Biochemist: The target is a D-aminoacyl-tRNA deacylase from the grass family: MPDNLYGSLLVNCTYKGVPHLREDETPPQGGTPGWAAIPNPRIGPWLRLMQKIAAEQGLVPEFEITLEATHHGPVTSTPTMFVEIGSTEEYWGRQDAAQAIALVLRKGLGLEDGNDVGSWQGNGEKVLLGIGGGHYAPRHMDIVIKDGVWVGHLLSGYSLPMDTPSQVNGKTSGEVAGMWKHSIKVSYEATKAAFPGSEVIAHLDHKSFKGWQKNAVTSYLQEENIRIGKPSDFF

The starting binder is a nanobody, numbered sequentially along its chain: QVQLQESGGGLVQPGGSLRLSCAASGDIDDDYEFGWYRQSPGKQRELVATIYPEGRTYHVYSVKGRFTISRENAKNAWYLQMNSLKPEDTGVYYCHAIGLFMSPSWGQGTQVTVSS

Modelled complex:
Amino acid sequence: MPDNLYGSLLVNCTYKGVPHLREDETPPQGGTPGWAAIPNPRIGPWLRLMQKIAAEQGLVPEFEITLEATHHGPVTSTPTMFVEIGSTEEYWGRQDAAQAIALVLRKGLGLEDGNDVGSWQGNGEKVLLGIGGGHYAPRHMDIVIKDGVWVGHLLSGYSLPMDTPSQVNGKTSGEVAGMWKHSIKVSYEATKAAFPGSEVIAHLDHKSFKGWQKNAVTSYLQEENIRIGKPSDFF
Amino acid sequence: QVQLQESGGGLVQPGGSLRLSCAASGDIDDDYEFGWYRQSPGKQRELVATIYPEGRTYHVYSVKGRFTISRENAKNAWYLQMNSLKPEDTGVYYCHAIGLFMSPSWGQGTQVTVSS
Repeated sequence: MPDNLYGSLLVNCTYKGVPHLREDETPPQGGTPGWAAIPNPRIGPWLRLMQKIAAEQGLVPEFEITLEATHHGPVTSTPTMFVEIGSTEEYWGRQDAAQAIALVLRKGLGLEDGNDVGSWQGNGEKVLLGIGGGHYAPRHMDIVIKDGVWVGHLLSGYSLPMDTPSQVNGKTSGEVAGMWKHSIKVSYEATKAAFPGSEVIAHLDHKSFKGWQKNAVTSYLQEENIRIGKPSDFF
Repeated sequence: QVQLQESGGGLVQPGGSLRLSCAASGDIDDDYEFGWYRQSPGKQRELVATIYPEGRTYHVYSVKGRFTISRENAKNAWYLQMNSLKPEDTGVYYCHAIGLFMSPSWGQGTQVTVSS
């Protein structure tokens, strides 16, 4: 099927601070990390709400309901997320998709019955911090689409610059430089702040990493006492 | 590593148009994102527009409807068409490229001045 015939309904996590970690205006020198916006706790629950509504409205499978690892967006002091019709401009005029988004907003904000969707209650539950993948998050989606799963930041490879390490005798040598550590640290801390009392667990998209990248990320997470979870750890 | 060179800046009257070009040299693969940033006097560098590997674009609110990012894959080049220019669009415009797990590559910048 041609890509331009395939629509997307997206729930995005805004990372205003993470793109700045890769730019001069948020310099890495002196251990001054950039900002990661506080993720909106509603991302996971609203993804599932959108999936349900889109299925009921007959939009699936023509529209794919997915998460996007968003690293651009408005600067706000309030947790923000986007709910949008993605992909090609041909689909932006689809009134049925727009109505589904409107219904997600009405139900999600509690405008139909006073009961909003996705408020964090502080029950000591687990929260997924996604690490790796491309612009979309298919490996993390396999977990987050399941009932009861909470999601914080999704750090794609674009948010994880890792300089190619030096080689000695054809072997990788030395520490892996780049802003990837800062991206992980600030996003982990922002996720913890959004989910007080939670256990934040990293989930790696293993297929997106080269061996030396995966080893570096795994070692850093262990040094920081950030648990690395398999899918069953989130249910 | 990718090297980037901007061109197309200049002095223009309010309401006018300019087209910025960015040419890239070096190894670029299918997973690169391309973008334009700008830095106004006394302000931090800010995002203007991005074009993703699949061709989807994003424009910040202040330029949406006036600016259009596009790319020409055969030439490893991308563009920013700027219409209906306003004095607040004045600044140095930088092209930007980033691949998965790569540090960003930046151009040296091209000056855009919108003045009556």

Where does it sit?

Structural biologist: Mostly on target loops. CDR1 and CDR3 meet the stretch from Gly157 to Met162, with CDR3 also reaching Ser208, Phe209 and Gln213, while CDR2 faces Glu68, His72, His135 and Tyr136. Every structure and outcome here is a prediction of the interface, untested by experiment.

Biochemist: Each mutant is compared with the incumbent, the best design so far. What about Ile98→Leu with Phe101→Ser, in CDR3?

Structural biologist: Ile98 rests on target Tyr158. Phe101 makes backbone hydrogen bonds with target Gly157 and Met162, and packs against both, plus Leu160, Ser208, Phe209 and Gln213. The mutant ranks far worse, with no reliable pose. Serine probably leaves that largely nonpolar patch uncovered, though Leu98 may share the blame.

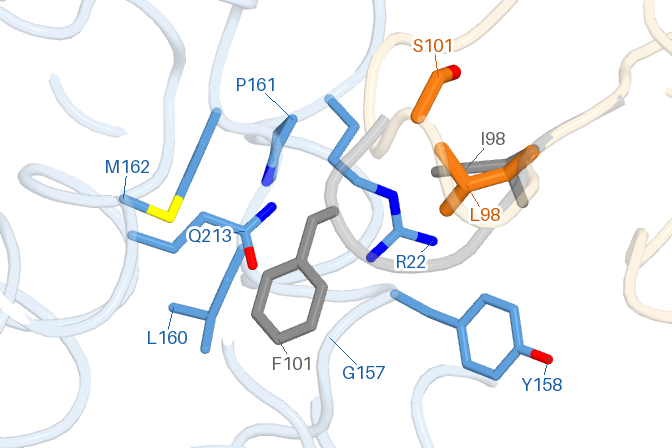
Ile98→Leu and Phe101→Ser near target Tyr158 and Met162, with old side chains gray, new ones orange and target residues blue. In every panel, a dashed line is a polar contact in that particular model; some don't hold up in repeat predictions, and the text doesn't count them.

Biochemist: And Gly99→Phe with Phe101→Arg?

Structural biologist: Gly99 only grazes target Tyr158, beside Phe101's broad contact. Predicted binding is far weaker, and the placement is uncertain. A charge may suit the patch poorly, or a ring at 99 may distort the loop.

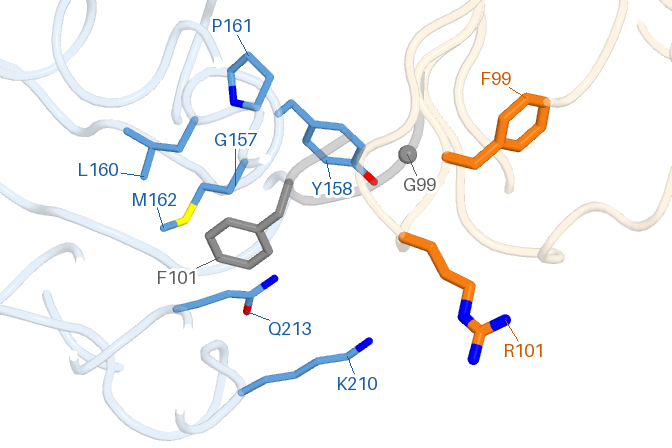
Gly99→Phe and Phe101→Arg near target Tyr158, Met162 and Lys210.

Biochemist: Pro53→Ile in CDR2, with Phe101→His?

Structural biologist: Pro53 brushes target Tyr158, and Phe101 covers its patch. Computed binding goes down sharply, leaving no dependable pose. Histidine's ring may be too small and polar, but losing proline could matter too.

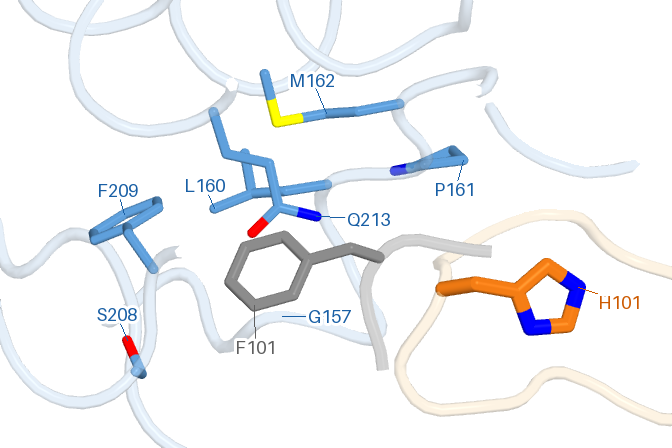
Phe101→His near target Leu160, Met162 and Phe209.

Biochemist: Glu33→Met in CDR1, with Phe101→Trp?

Structural biologist: Glu33 leans on target Tyr158, and Phe101 on the patch around Met162. This mutant ranks about level, so the incumbent stays. Both new residues keep the old contacts, and binder Arg56 picks up target Gly86. A large aromatic ring seems to be what position 101 needs.

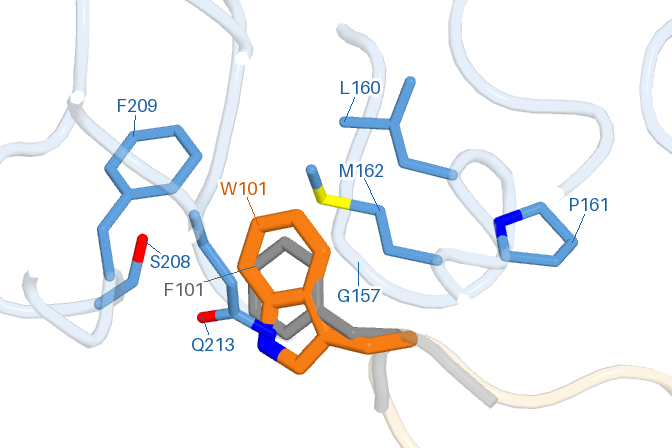
Phe101→Trp among target Gly157, Met162, Phe209 and Gln213.

Biochemist: Arg56→Ala in CDR2, with Met102→Ser in CDR3?

Structural biologist: Arg56 forms a salt bridge with target Glu68 and a hydrogen bond to His135; Met102 skims target Pro161. Predicted binding hardly changes. Both new side chains make only glancing contact, and the pose shifts: binder Lys64 gains target Trp92, while binder Leu47 leaves target His72. The salt bridge looks dispensable, or the shift compensates.

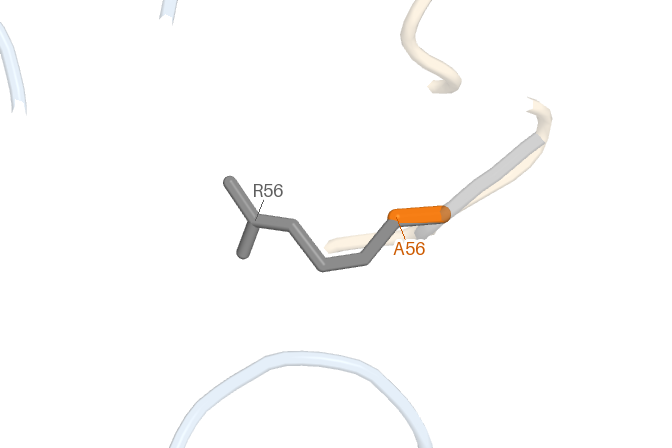
Arg56→Ala, with the old binder laid onto the new pose and no target residue near enough to draw.

Biochemist: Glu54→Phe in CDR2, with Leu100→Ser in CDR3?

Structural biologist: Glu54 packs against and hydrogen-bonds to target Tyr136, and Leu100 lies on target Gly157 and Tyr158. The mutant ranks worse, without a trustworthy pose. Losing either the polar contact or the nonpolar cover could account for it.

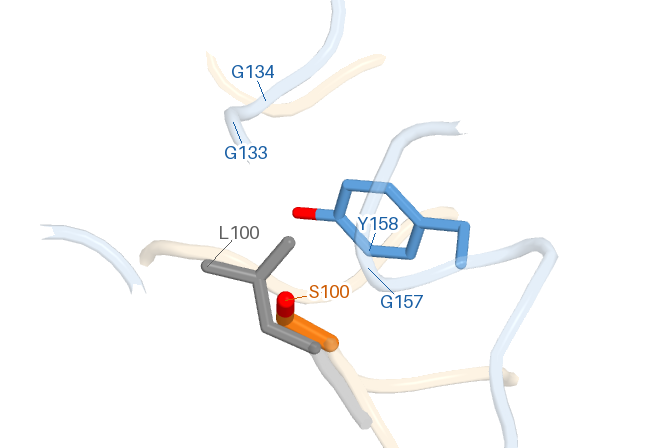
Leu100→Ser near target Gly133, Gly134, Gly157 and Tyr158.

Biochemist: Asp31→Ile, in CDR1?

Structural biologist: Asp31 hydrogen-bonds through its backbone to target Tyr158. Computed binding goes down steeply, and no clear pose emerges. Isoleucine has the same backbone groups, so the contact alone doesn't explain this. Perhaps a branched, nonpolar side chain upsets the loop's shape.

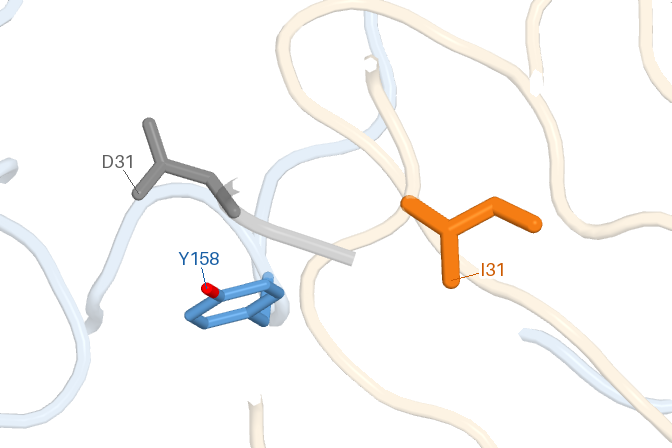
Asp31→Ile beside target Tyr158.

Biochemist: Tyr58→Arg, in CDR2?

Structural biologist: Tyr58 lightly touches target His72 and Gly73. The ranking is essentially unchanged. Arg58 forms salt bridges with target Glu68 and Glu84, but the cost of stripping water from those charges may cancel the gain.

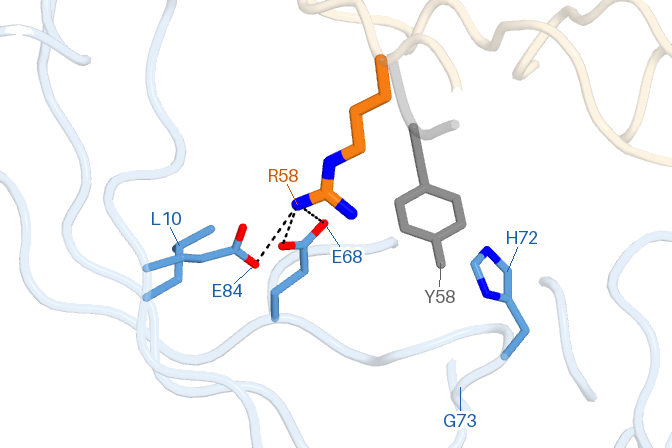
Tyr58→Arg near target Glu68, His72 and Glu84.

Biochemist: Glu33→Ile, with Pro104→Tyr in CDR3?

Structural biologist: Glu33 sits against target Tyr158, while Pro104 has no consistent partner. Predicted binding stays about the same. Ile33 keeps the packing and Tyr104 reaches target Leu21, but the pose moves and binder Leu47 loses target His72. Position 33 apparently needs no charge.

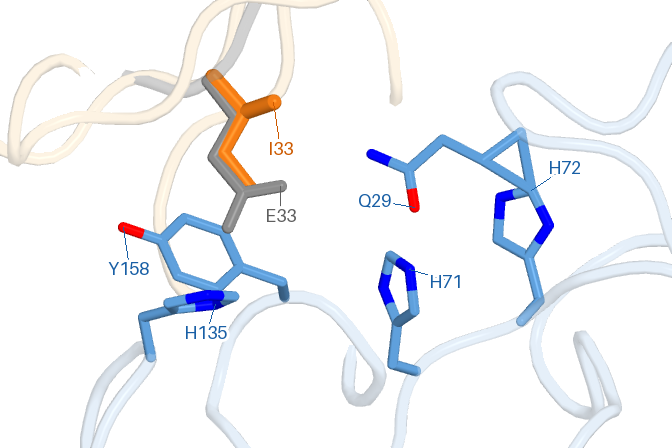
Glu33→Ile near target His72, His135 and Tyr158.

Biochemist: Ile98→Val with Phe101→Val?

Structural biologist: Ile98 contacts target Tyr158, and Phe101 spans target Gly157 to Gln213's side of the patch. This one ranks far worse, with no settled placement. Both side chains shrink, so lost packing is plausible at either position.

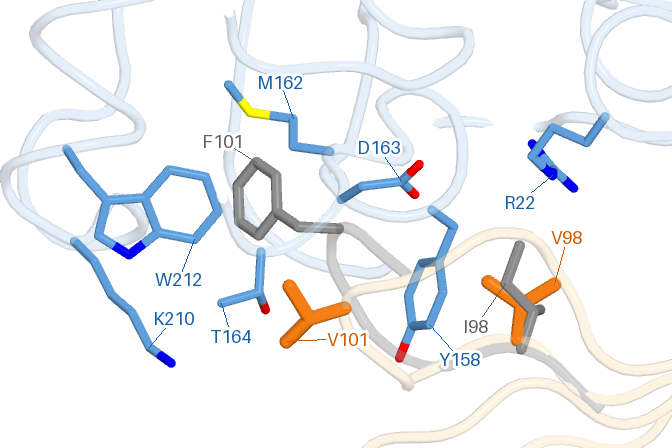
Ile98→Val and Phe101→Val near target Tyr158, Met162 and Trp212.

Biochemist: Tyr58→Asn with Phe101→Ile?

Structural biologist: Tyr58 is at the fringe, by target His72 and Gly73, while Phe101 is closely packed. Predicted binding is much weaker, and the pose is unreliable. Since position 58 tolerates arginine, I suspect Ile101: being nonpolar may not be enough without a broad, flat ring.

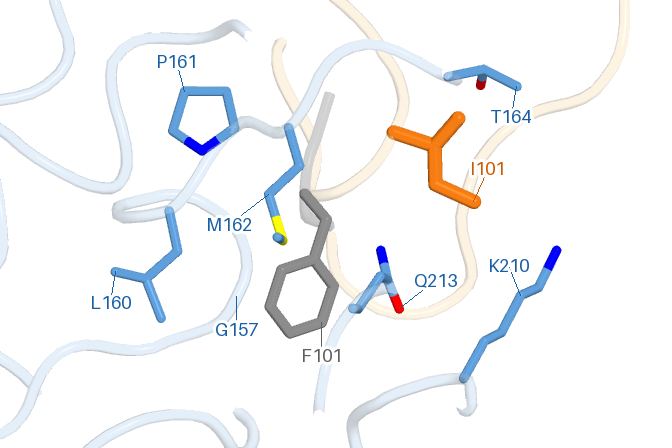
Phe101→Ile near target Leu160, Met162 and Gln213.

Biochemist: Leu100→Phe with Met102→Glu?

Structural biologist: Leu100 covers target Gly157 and Tyr158, and Met102 just reaches target Pro161. Computed binding goes down. Yet Phe100 adds target Gly133, Gly134 and Ser208, and Glu102 still skims Pro161, so the contacts don't explain the drop.

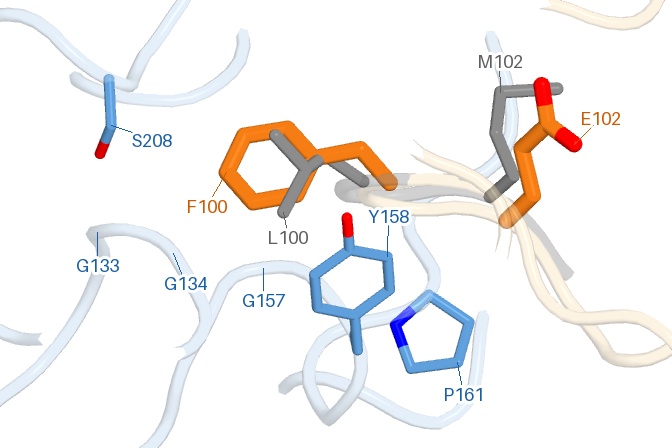
Leu100→Phe and Met102→Glu near target Gly134, Tyr158 and Pro161.

Biochemist: Ser103→Tyr, in CDR3?

Structural biologist: Ser103 makes faint contact with target Pro161 and Asp163. The mutant ranks better and becomes the incumbent. Tyr103 packs on Pro161 and hydrogen-bonds to the backbone of target Met179. The pose shifts, bringing binder Arg56 onto target Tyr136 and binder Lys64 onto target Trp92. Aromatic rings pack well against proline, and tyrosine's length likely brings that backbone within reach.

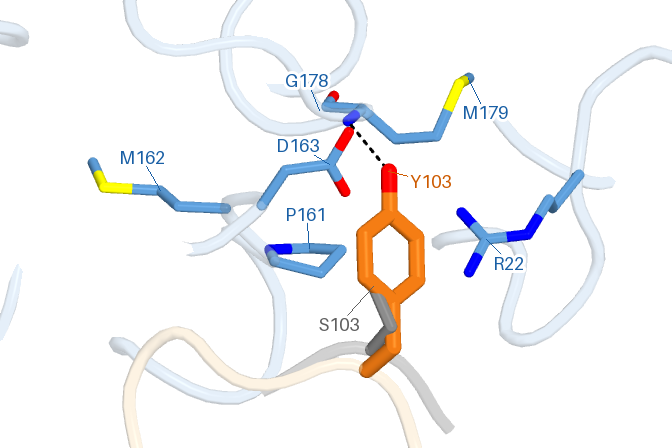
Ser103→Tyr near target Pro161, Asp163 and Met179.

Biochemist: Asp31→Asn with Glu54→Asp?

Structural biologist: In the new incumbent, Asp31 has its backbone bond to target Tyr158, and Glu54 packs on target Tyr136. Predicted binding is stronger, so both swaps carry forward. Asn31 keeps the bond, while Asp54 only brushes Tyr136. No added contact explains the gain, and neither swap can be credited alone.

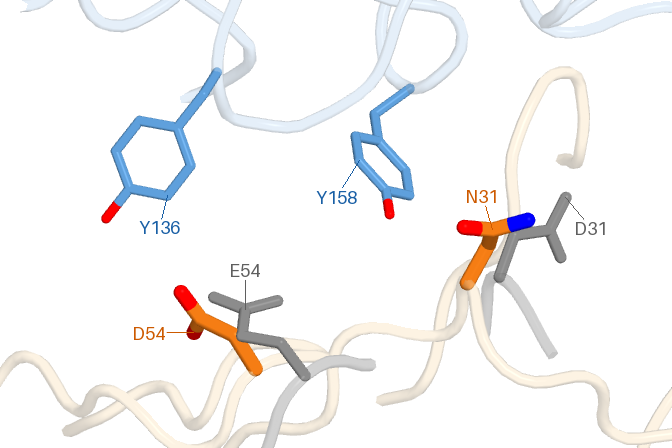
Asp31→Asn and Glu54→Asp beside target Tyr158 and Tyr136.

Biochemist: Leu100→Tyr with Met102→Glu?

Structural biologist: Leu100 still rests on target Gly157 and Tyr158, and Met102 grazes target Gly157 and Pro161. Computed binding goes up, and this mutant takes over. Tyr100 makes the same packing contacts as Phe100, plus a hydrogen bond to the backbone of target Gly134; Glu102 remains peripheral. The pose shifts, costing a few contacts, including binder Phe101's with target Ser208. The hydroxyl may be what separates tyrosine from phenylalanine, but those mutants come from different incumbents, so that is not isolated.

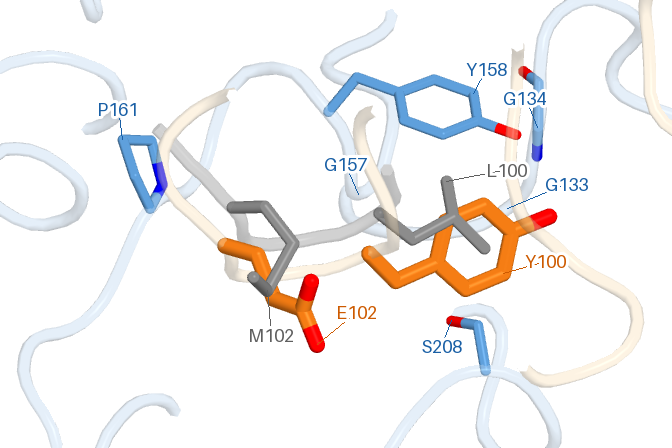
Leu100→Tyr and Met102→Glu near target Gly134, Tyr158 and Pro161.

Biochemist: Which design is best overall?

Structural biologist: That one, carrying Asp31→Asn, Glu54→Asp, Leu100→Tyr, Met102→Glu and Ser103→Tyr. It ranks far better than the start, with moderate confidence in its predicted interface.

Its sequence is: QVQLQESGGGLVQPGGSLRLSCAASGDIDDNYEFGWYRQSPGKQRELVATIYPDGRTYHVYSVKGRFTISRENAKNAWYLQMNSLKPEDTGVYYCHAIGYFEYPSWGQGTQVTVSS

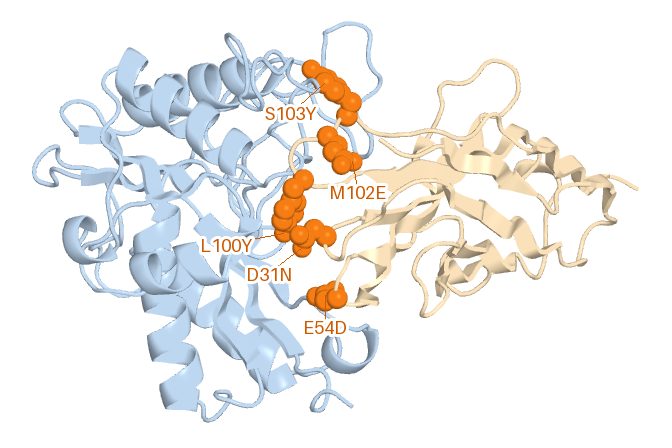
The final complex, with the target pale blue, the binder pale orange and changed side chains as orange spheres.

Biochemist: So what does this target want from a binder?

Structural biologist: The predictions favor an aromatic CDR3 laid along the target's Gly157 to Met162 loop. Binder position 101 suits phenylalanine or tryptophan, with backbone bonds to target Gly157 and Met162. Tyrosines at binder positions 100 and 103 combine ring packing with hydrogen bonds to the target backbone, at Gly134 and Met179. Around target Tyr158, the best design keeps Ile98 and a small polar residue at 31, while position 33 is more forgiving.

They disfavor isoleucine at 31, and small, aliphatic or polar replacements at 101, though each of the latter comes with a second swap. Salt bridges to target Glu68 and Glu84 bring no clear predicted benefit, and extra packing alone is no guarantee of a better rank.